Designing a nanobody against the WH1 domain of Suppressor of Mek1

A tryptophan, with its broad aromatic ring, sits on a strand of the WH1 domain of Suppressor of Mek1 from Dictyostelium discoideum. The site around it mixes hydrophobic side chains with several glutamines.

Target sequence: MEPLRKRVKVYQLDNSGKWDDKGTGHVSCIYVDALCAMGLIVRSESDNSVILQTRLSAEDIYQKQQDSLIVWTEPDSQLDLALSFQDSLGCQDIWENILQY

Starting nanobody: DVQLVESGGGLVQPGGSLRLSCAASGFTFSSYNMGWFRQAPGKEREFIGAISSSGGLTYYAVSEKGRFTISRDNSKNTLYLQMNSLRPEDTAVYYCAALKDFLKLGDEDEYAYWGQGTLVTVSS

Predicted starting complex, target first:
Amino acid sequence: MEPLRKRVKVYQLDNSGKWDDKGTGHVSCIYVDALCAMGLIVRSESDNSVILQTRLSAEDIYQKQQDSLIVWTEPDSQLDLALSFQDSLGCQDIWENILQY
Amino acid sequence: DVQLVESGGGLVQPGGSLRLSCAASGFTFSSYNMGWFRQAPGKEREFIGAISSSGGLTYYAVSEKGRFTISRDNSKNTLYLQMNSLRPEDTAVYYCAALKDFLKLGDEDEYAYWGQGTLVTVSS
């Protein structure tokens, strides 16, 4: 069986209040040299492009919703973003990484 | 029997404030995300904002930025809309509505339950 734990859809809230699907990929919580910090990276499962790269904030800006969503507002851009996990265990794993900061 | 009942509407002068309430019954209020909508005469119903089921997240339409605050009290099964700095163009019937799927909060066709509305008139 293919491990689907880290599989997510990335959503961005638009100005009309609708969540826009930015694509499906796999999320990692890793140190990112370009950011000089821990970050969340989502790579597209279709072409391996980066759908999302964001620095983990030391602030408690993240919220877990309905056991399968992680939602936050980017500090710099003020964009509202969400990760929708296929597997709630994956959501919990990423959430626990976030709580370390 | 599901009910959402808005109250607190009325006549208010420009620059004034008003707090709307939405009382819920007949369903598990704390498991639903909630939205506020409004409809001015002759216009399409428009999304004002929404609040997550726990109350931890709120989202507002860009046009309402900084003037309106949504809150909820799950122990009282009540949703609130605080409106400040009211303008004549805020005159409308205001509706609360309940939504299960957080990712659909701006999609009015996905809201399962609707209130009857409360009229807010902003006029000198």
């Amino acid at each position: 069986m293919e491990p689907l734990r880290k599989r997510v859809k990335v959503y961005q809230l638009d100005n009309s209040g609708k969540w826009d699907d930015k694509g499906t990929g796999h999320v990692s919580c890793i140190y990112v040299d370009a950011l000089c910090a821990m970050g969340l990276i989502v790579r597209s499962e279709s072409d391996n492009s980066v759908i999302l790269q964001t620095r983990l904030s030391a602030e408690d800006i993240y919220q877990k919703q309905q056991d399968s969503l992680i939602v936050w507002t980017e500090p710099d851009s003020q964009l509202d973003l969400a990760l929708s996990f296929q597997d709630s265990l994956g959501c919990q794993d990423i959430w626990e990484n976030i709580l370390q900061y | 029997d599901v009910q959402l009942v808005e109250s607190g509407g009325g006549l208010v002068q420009p620059g004034g404030s008003l707090r709307l309430s939405c009382a819920a019954s007949g369903f598990t209020f704390s498991s639903y995300n909630m939205g506020w909508f409004r409809q001015a005469p002759g216009k399409e119903r428009e999304f004002i904002g929404a609040i997550s089921s726990s109350g931890g997240l709120t989202y507002y339409a860009v046009s309402e930025k900084g003037r309106f605050t949504i809150s909820r009290d799950n122990s009282k099964n009540t949703l609130y809309l605080q409106m400040n700095s009211l303008r004549p163009e805020d005159t409308a019937v205001y509706y609360c509505a309940a939504l299960k799927d957080f990712l659909k909060l701006g999609d009015e066709d996905e809201y399962a339950y609707w209130g009857q509305g409360t009229l807010v008139t902003v006029s000198s």

All structures and outcomes here are computed, so each verdict comes from a prediction and none from an assay. Residues are numbered sequentially along each chain, without an antibody numbering scheme. Every edit is in the binder, and each mutant is built on and compared with the reference, the best design so far.

1. Q: In the binder's CDR2, S52 grazes target Q65 and G56 grazes target Q63, while K100 in CDR3 makes a backbone hydrogen bond to target Q66. What is your best estimate: do S52->I, G56->R and K100->L strengthen, weaken or preserve binding?
A: They weaken it, by this prediction, and the starting design remains the reference. The mutant has no reliable docked structure, so contacts cannot show which edit is responsible.

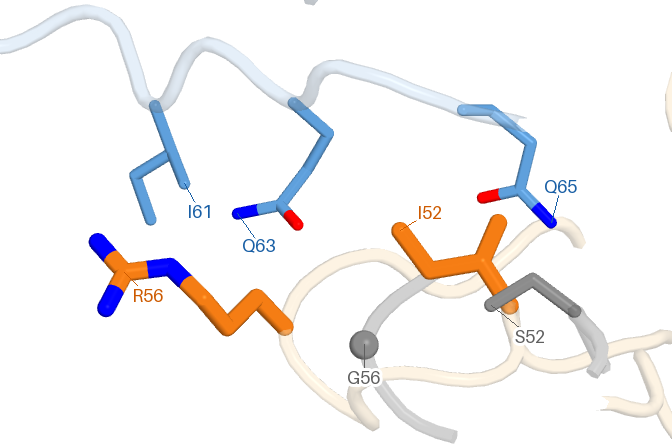
G56->R and S52->I are shown with old side chains in gray, new ones in orange, and target I61, Q63 and Q65 in blue. Throughout, dashed lines are the polar contacts of just the one model drawn; the text follows the consensus of the predictions, so the two can differ.

2. Q: Binder S52 brushes target Q65. In CDR3, L105 lightly touches target G17 and W19, and G106 shares a backbone-to-backbone hydrogen bond with that same G17. Quick check on S52->T, L105->M and G106->N: gain, loss or wash?
A: A predicted loss, so the reference stands. No dependable binding mode emerges. Glycine allows backbone shapes that other residues resist, so replacing G106 may disturb the loop, though that edit is not tested alone.

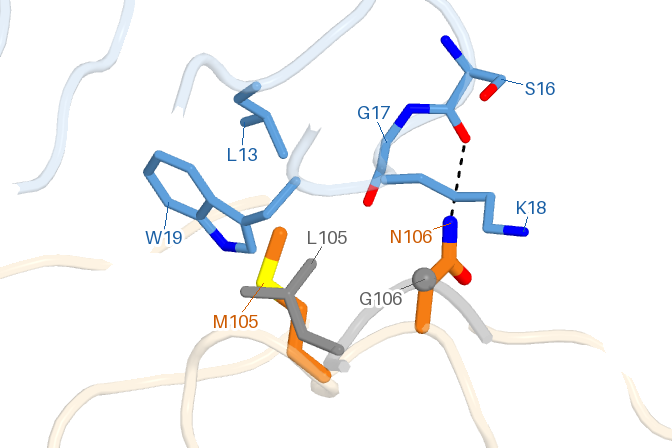
G106->N and L105->M are shown with target L13, S16, G17, K18 and W19.

3. Q: Binder S52 only just reaches target Q65, and binder L105 only just reaches target G17 and W19. What's the likely effect of S52->I and L105->Q?
A: A slight predicted gain, and this mutant becomes the reference. I52 rests against target Q65, while Q105 hydrogen-bonds to the backbone of target G17 and lies against W19. Binder K100 loses its bond to target Q66, which may offset part of the benefit. Glutamine plausibly suits position 105 because its amide can bond to exposed backbone, as leucine's side chain cannot.

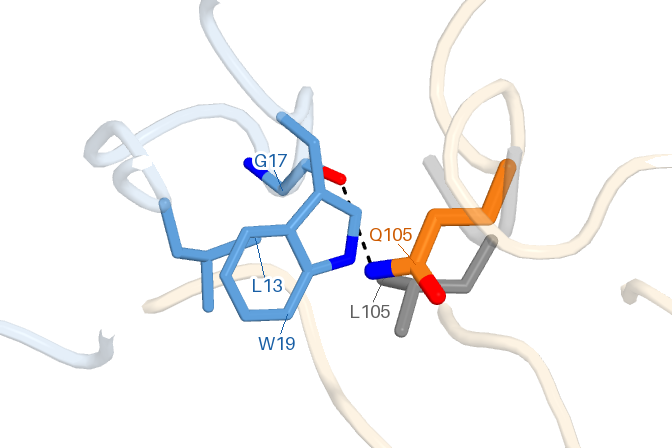
L105->Q is shown with target L13, G17 and W19.

4. Q: Binder I52 leans on target Q65, and L103 in CDR3 nestles against target Y11, W19 and L69. Binder Q105 bonds to target G17 and touches W19. Would you expect I52->S, L103->F and Q105->P to strengthen, weaken or preserve binding?
A: They weaken it greatly, by this prediction, and are dropped. The binder cannot be placed with confidence. Phenylalanine may be too bulky for the leucine's niche, and proline both removes the amide and restricts the backbone, but these effects cannot be separated.

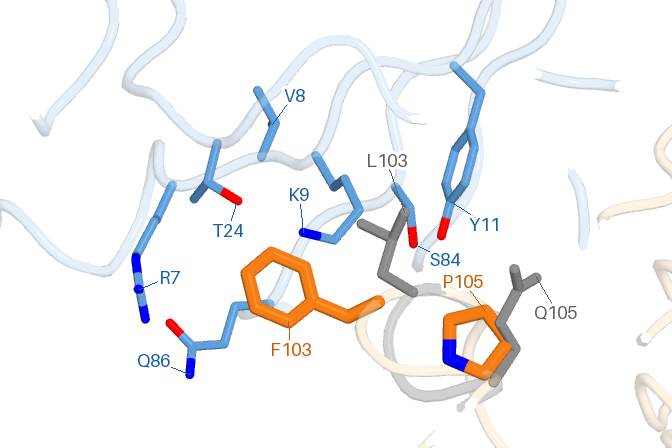
L103->F and Q105->P are shown with target R7, V8, K9, Y11, T24, S84 and Q86, with the old binder laid onto the new pose.

5. Q: L57 in the binder's CDR2 lies across target Q63, Q65 and V71. Binder Q105 engages target G17 and W19, and binder G106 now merely skims target G17 and K18. Are L57->S, Q105->M and G106->E a gain, a loss or a wash?
A: A large predicted loss, leaving the reference unchanged. There is no trustworthy complex to inspect. Serine probably cannot cover the surface that leucine does, and replacing the glycine may add to the cost.

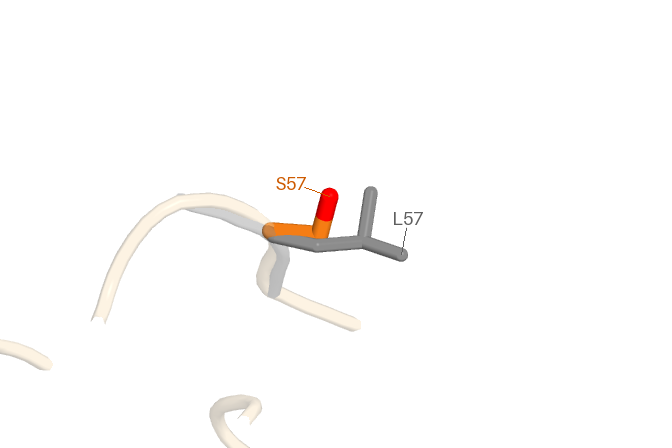
L57->S is shown with the old binder laid onto the new pose and no target residue drawn.

6. Q: Binder I52 contacts target Q65, and K104 in CDR3 has no steady partner. Binder Q105 bonds to target G17 and rests on W19. What's the likely effect of I52->S, K104->G and Q105->M?
A: No real change in predicted binding, so the reference is kept. S52 only grazes target Q65, and M105 only grazes target G17 and W19. However, backbone hydrogen bonds appear from binder G56 to target Q63, and from binder K100 and F102 to target Q66. These may compensate, which suggests that Q105 is not essential.

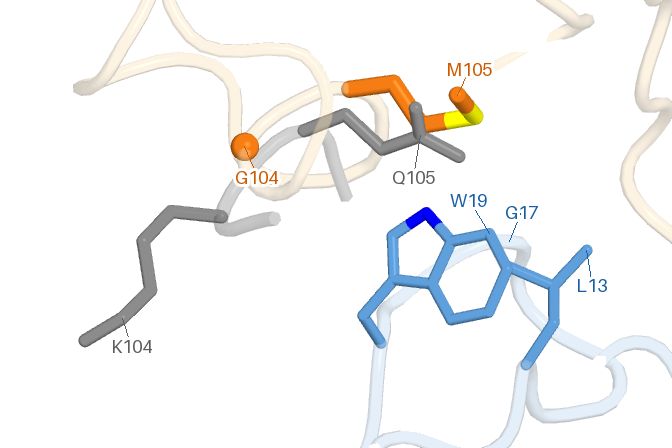
Q105->M and K104->G are shown with target L13, G17 and W19.

7. Q: N33 in the binder's CDR1 brushes target Q66, binder I52 sits against target Q65, and binder G56 skims target Q63. By your estimate, do N33->Y, I52->L and G56->T strengthen, weaken or preserve binding?
A: They strengthen it slightly, as computed, and all three enter the reference. Y33 hydrogen-bonds to target Q65 and Q66 and presses against the latter. L52 keeps the contact with target Q65, T56 hardly touches target Q63, and binder K100 regains its backbone bond to target Q66. Tyrosine's longer reach may help, although the credit belongs to the set.

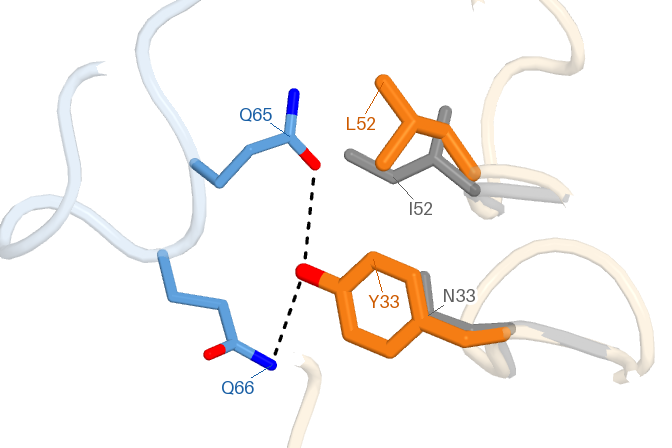
I52->L and N33->Y are shown with target Q65 and Q66, with the old binder laid onto the new pose.

8. Q: Binder Y33 bonds to target Q65 and Q66, S53 in CDR2 grazes target Q65, and binder L103 fits against target Y11, W19 and L69. Quick check on Y33->L, S53->Y and L103->Q: gain, loss or wash?
A: A large predicted loss, and the edits are discarded. The binder's placement becomes uncertain. A polar amide is probably a poor substitute for leucine on this hydrophobic patch, though losing the hydroxyl at 33 or adding bulk at 53 could also matter.

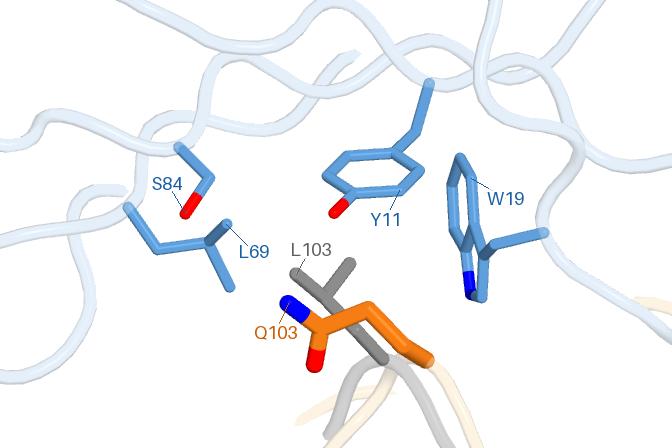
L103->Q is shown with target Y11, W19, L69 and S84.

9. Q: Binder Y33 bonds to target Q65 and Q66, and F102 in CDR3 lies against target W19, L69 and V71. What's the likely effect of Y33->N and F102->L?
A: A predicted gain, giving a new reference. N33 hydrogen-bonds to target Q65, while L102 touches target L69 and makes a backbone hydrogen bond to W19. In CDR2, S53 now bonds to target Q65, S54 bonds to target Q63, and T56 settles against Q63. The smaller side chains may let the loops seat more closely, trading aromatic contact for polar bonds.

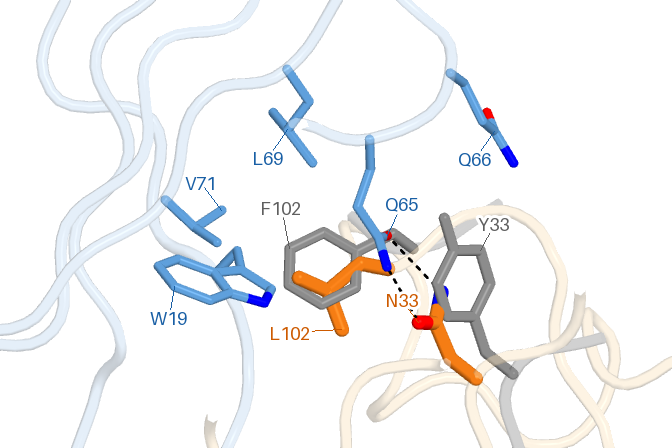
F102->L and Y33->N are shown with target W19, Q65, Q66, L69 and V71.

10. Q: Binder S53 bonds to target Q65, binder T56 both bonds to and rests on target Q63, and E110 in CDR3 has no lasting contact. Do you expect S53->T, T56->R and E110->A to strengthen, weaken or preserve binding?
A: They preserve it, by this prediction, and the reference stays. T53 bonds to target Q63 instead, and R56 forms a salt bridge with target D60 and a hydrogen bond to its backbone. Binder L102 gains contact with target V71, but binder K100 loses its bond to target Q66. The gains and losses appear to cancel.

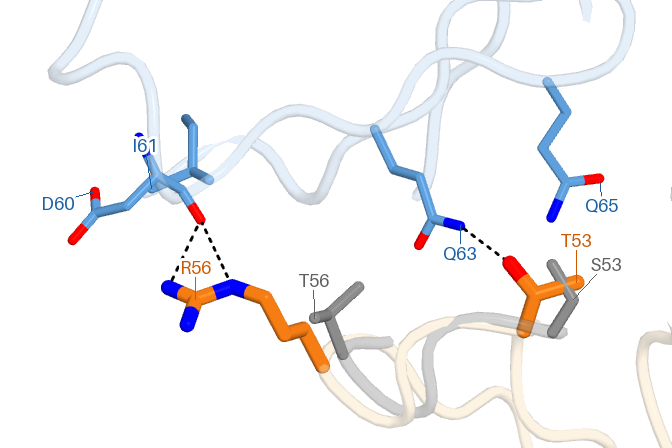
T56->R and S53->T are shown with target D60, I61, Q63 and Q65.

11. Q: Binder T56 bonds to target Q63, binder Q105 engages target G17 and W19, and D107 in CDR3 has no regular partner. Are T56->N, Q105->V and D107->E a gain, a loss or a wash?
A: A large predicted loss, so none is carried forward. No convincing complex is found, which leaves the cause open. One possible contributor is valine, which branches close to the backbone and cannot reproduce the glutamine's hydrogen bond.

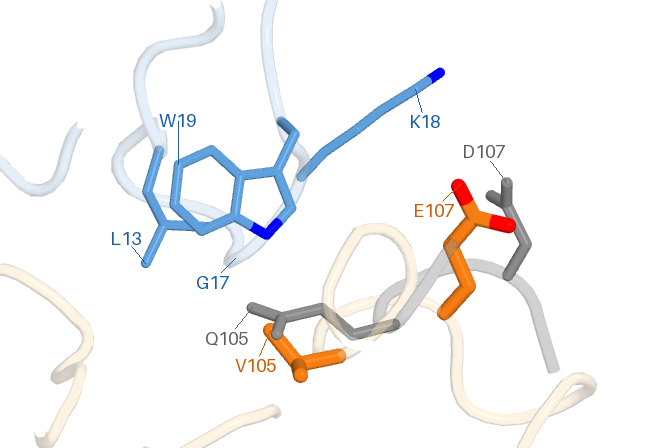
Q105->V and D107->E are shown with target L13, G17, K18 and W19.

12. Q: Binder T56 holds target Q63, binder Q105 meets target G17 and W19, and binder G106 brushes target G17 and K18. What's the likely effect of T56->G, Q105->L and G106->F?
A: A large loss in predicted binding, and the reference holds. The docking is too uncertain to read. The edits remove hydrogen-bonding side chains from two loops while putting a bulky ring in place of glycine, perhaps more than the interface can absorb at once.

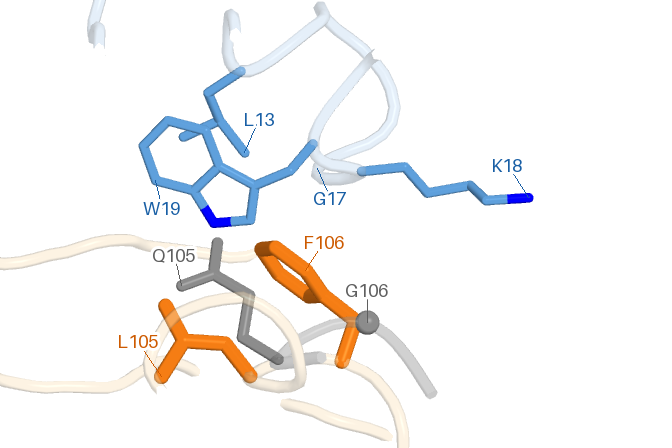
G106->F and Q105->L are shown with target L13, G17, K18 and W19.

13. Q: Binder L52 now rests on target Q63 and V71, binder T56 bonds to and leans on target Q63, and E108 in CDR3 makes no steady contact. What is your estimate: do L52->I, T56->R and E108->P strengthen, weaken or preserve binding?
A: They strengthen it greatly, by this prediction, and the mutant becomes the reference. I52 and R56 both lie against target Q63, with no salt bridge to target D60 this time. P108 has no steady partner, and binder L102 gains contact with target V71. These contacts do not explain so large a gain. Proline may stiffen CDR3 in a useful shape, but no mutant isolates it.

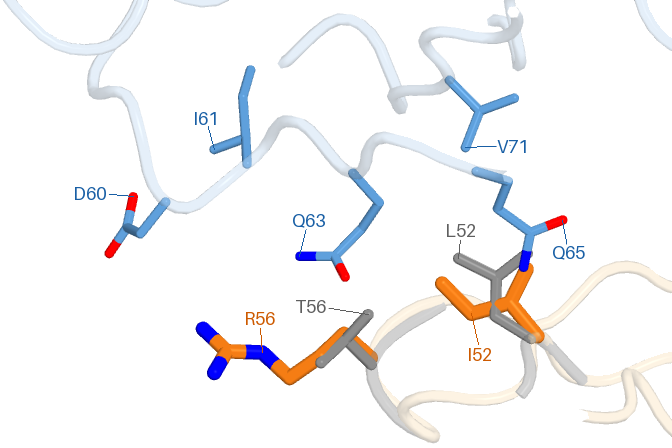
L52->I and T56->R are shown with target D60, I61, Q63, Q65 and V71.

14. Q: Binder R56 lies along target Q63, binder Q105 bonds to target G17 and touches W19, and binder G106 grazes target K18. Quick check on R56->I, Q105->L and G106->F: gain, loss or wash?
A: A predicted loss, so the reference is retained. I56 contacts target I61 and Q63, and F106 covers target S16, G17 and K18, but L105 only skims target L13, G17 and W19. Binder I52 and L102 also gain contact with target Q65, and binder L57 with target I61. The added packing apparently fails to repay what is given up, possibly the hydrogen bond at 105 or the glycine's freedom at 106.

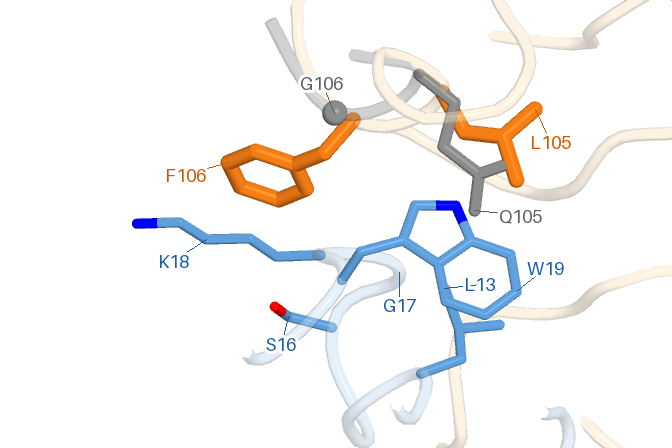
Q105->L and G106->F are shown with target L13, S16, G17, K18 and W19.

The best design overall is mutant 13, which differs from the start by S52->I, G56->R, F102->L, L105->Q and E108->P. Its interface is modelled with confidence, and its predicted binding is far better than that of the starting nanobody.

Final sequence: DVQLVESGGGLVQPGGSLRLSCAASGFTFSSYNMGWFRQAPGKEREFIGAIISSGRLTYYAVSEKGRFTISRDNSKNTLYLQMNSLRPEDTAVYYCAALKDLLKQGDPDEYAYWGQGTLVTVSS

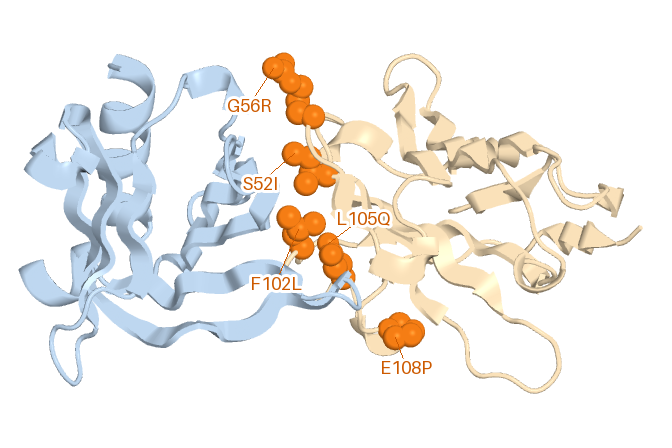
The whole final complex is shown with the target in pale blue, the binder in pale orange, and side chains that differ from the start as orange spheres.

What does this target want from a binder? The predictions favor hydrophobic cover around target W19 and the nearby Y11, L13, L69 and V71, supplied by binder L57, Y59, L102 and L103. Leucine appears sufficient at 102, where the backbone also bonds to target W19. At 105 they favor glutamine, which touches the tryptophan while bonding to the backbone of target G17, although methionine is tolerated in one combination.

Along target Q63, Q65 and Q66, the predictions favor hydrogen bonds from the binder's small polar N33, S53 and S54 and from the backbone of K100, with isoleucine or leucine at 52 for packing. Arginine at 56 and proline at 108 belong to the best combination, but their separate worth is unknown.

The predictions argue against replacing binder L57, L103 or G106. Every mutant that does so fares worse, though always with other edits alongside. They also caution against adding bulk or charge merely to make contacts, since neither extra packing nor a new salt bridge guarantees better predicted binding here.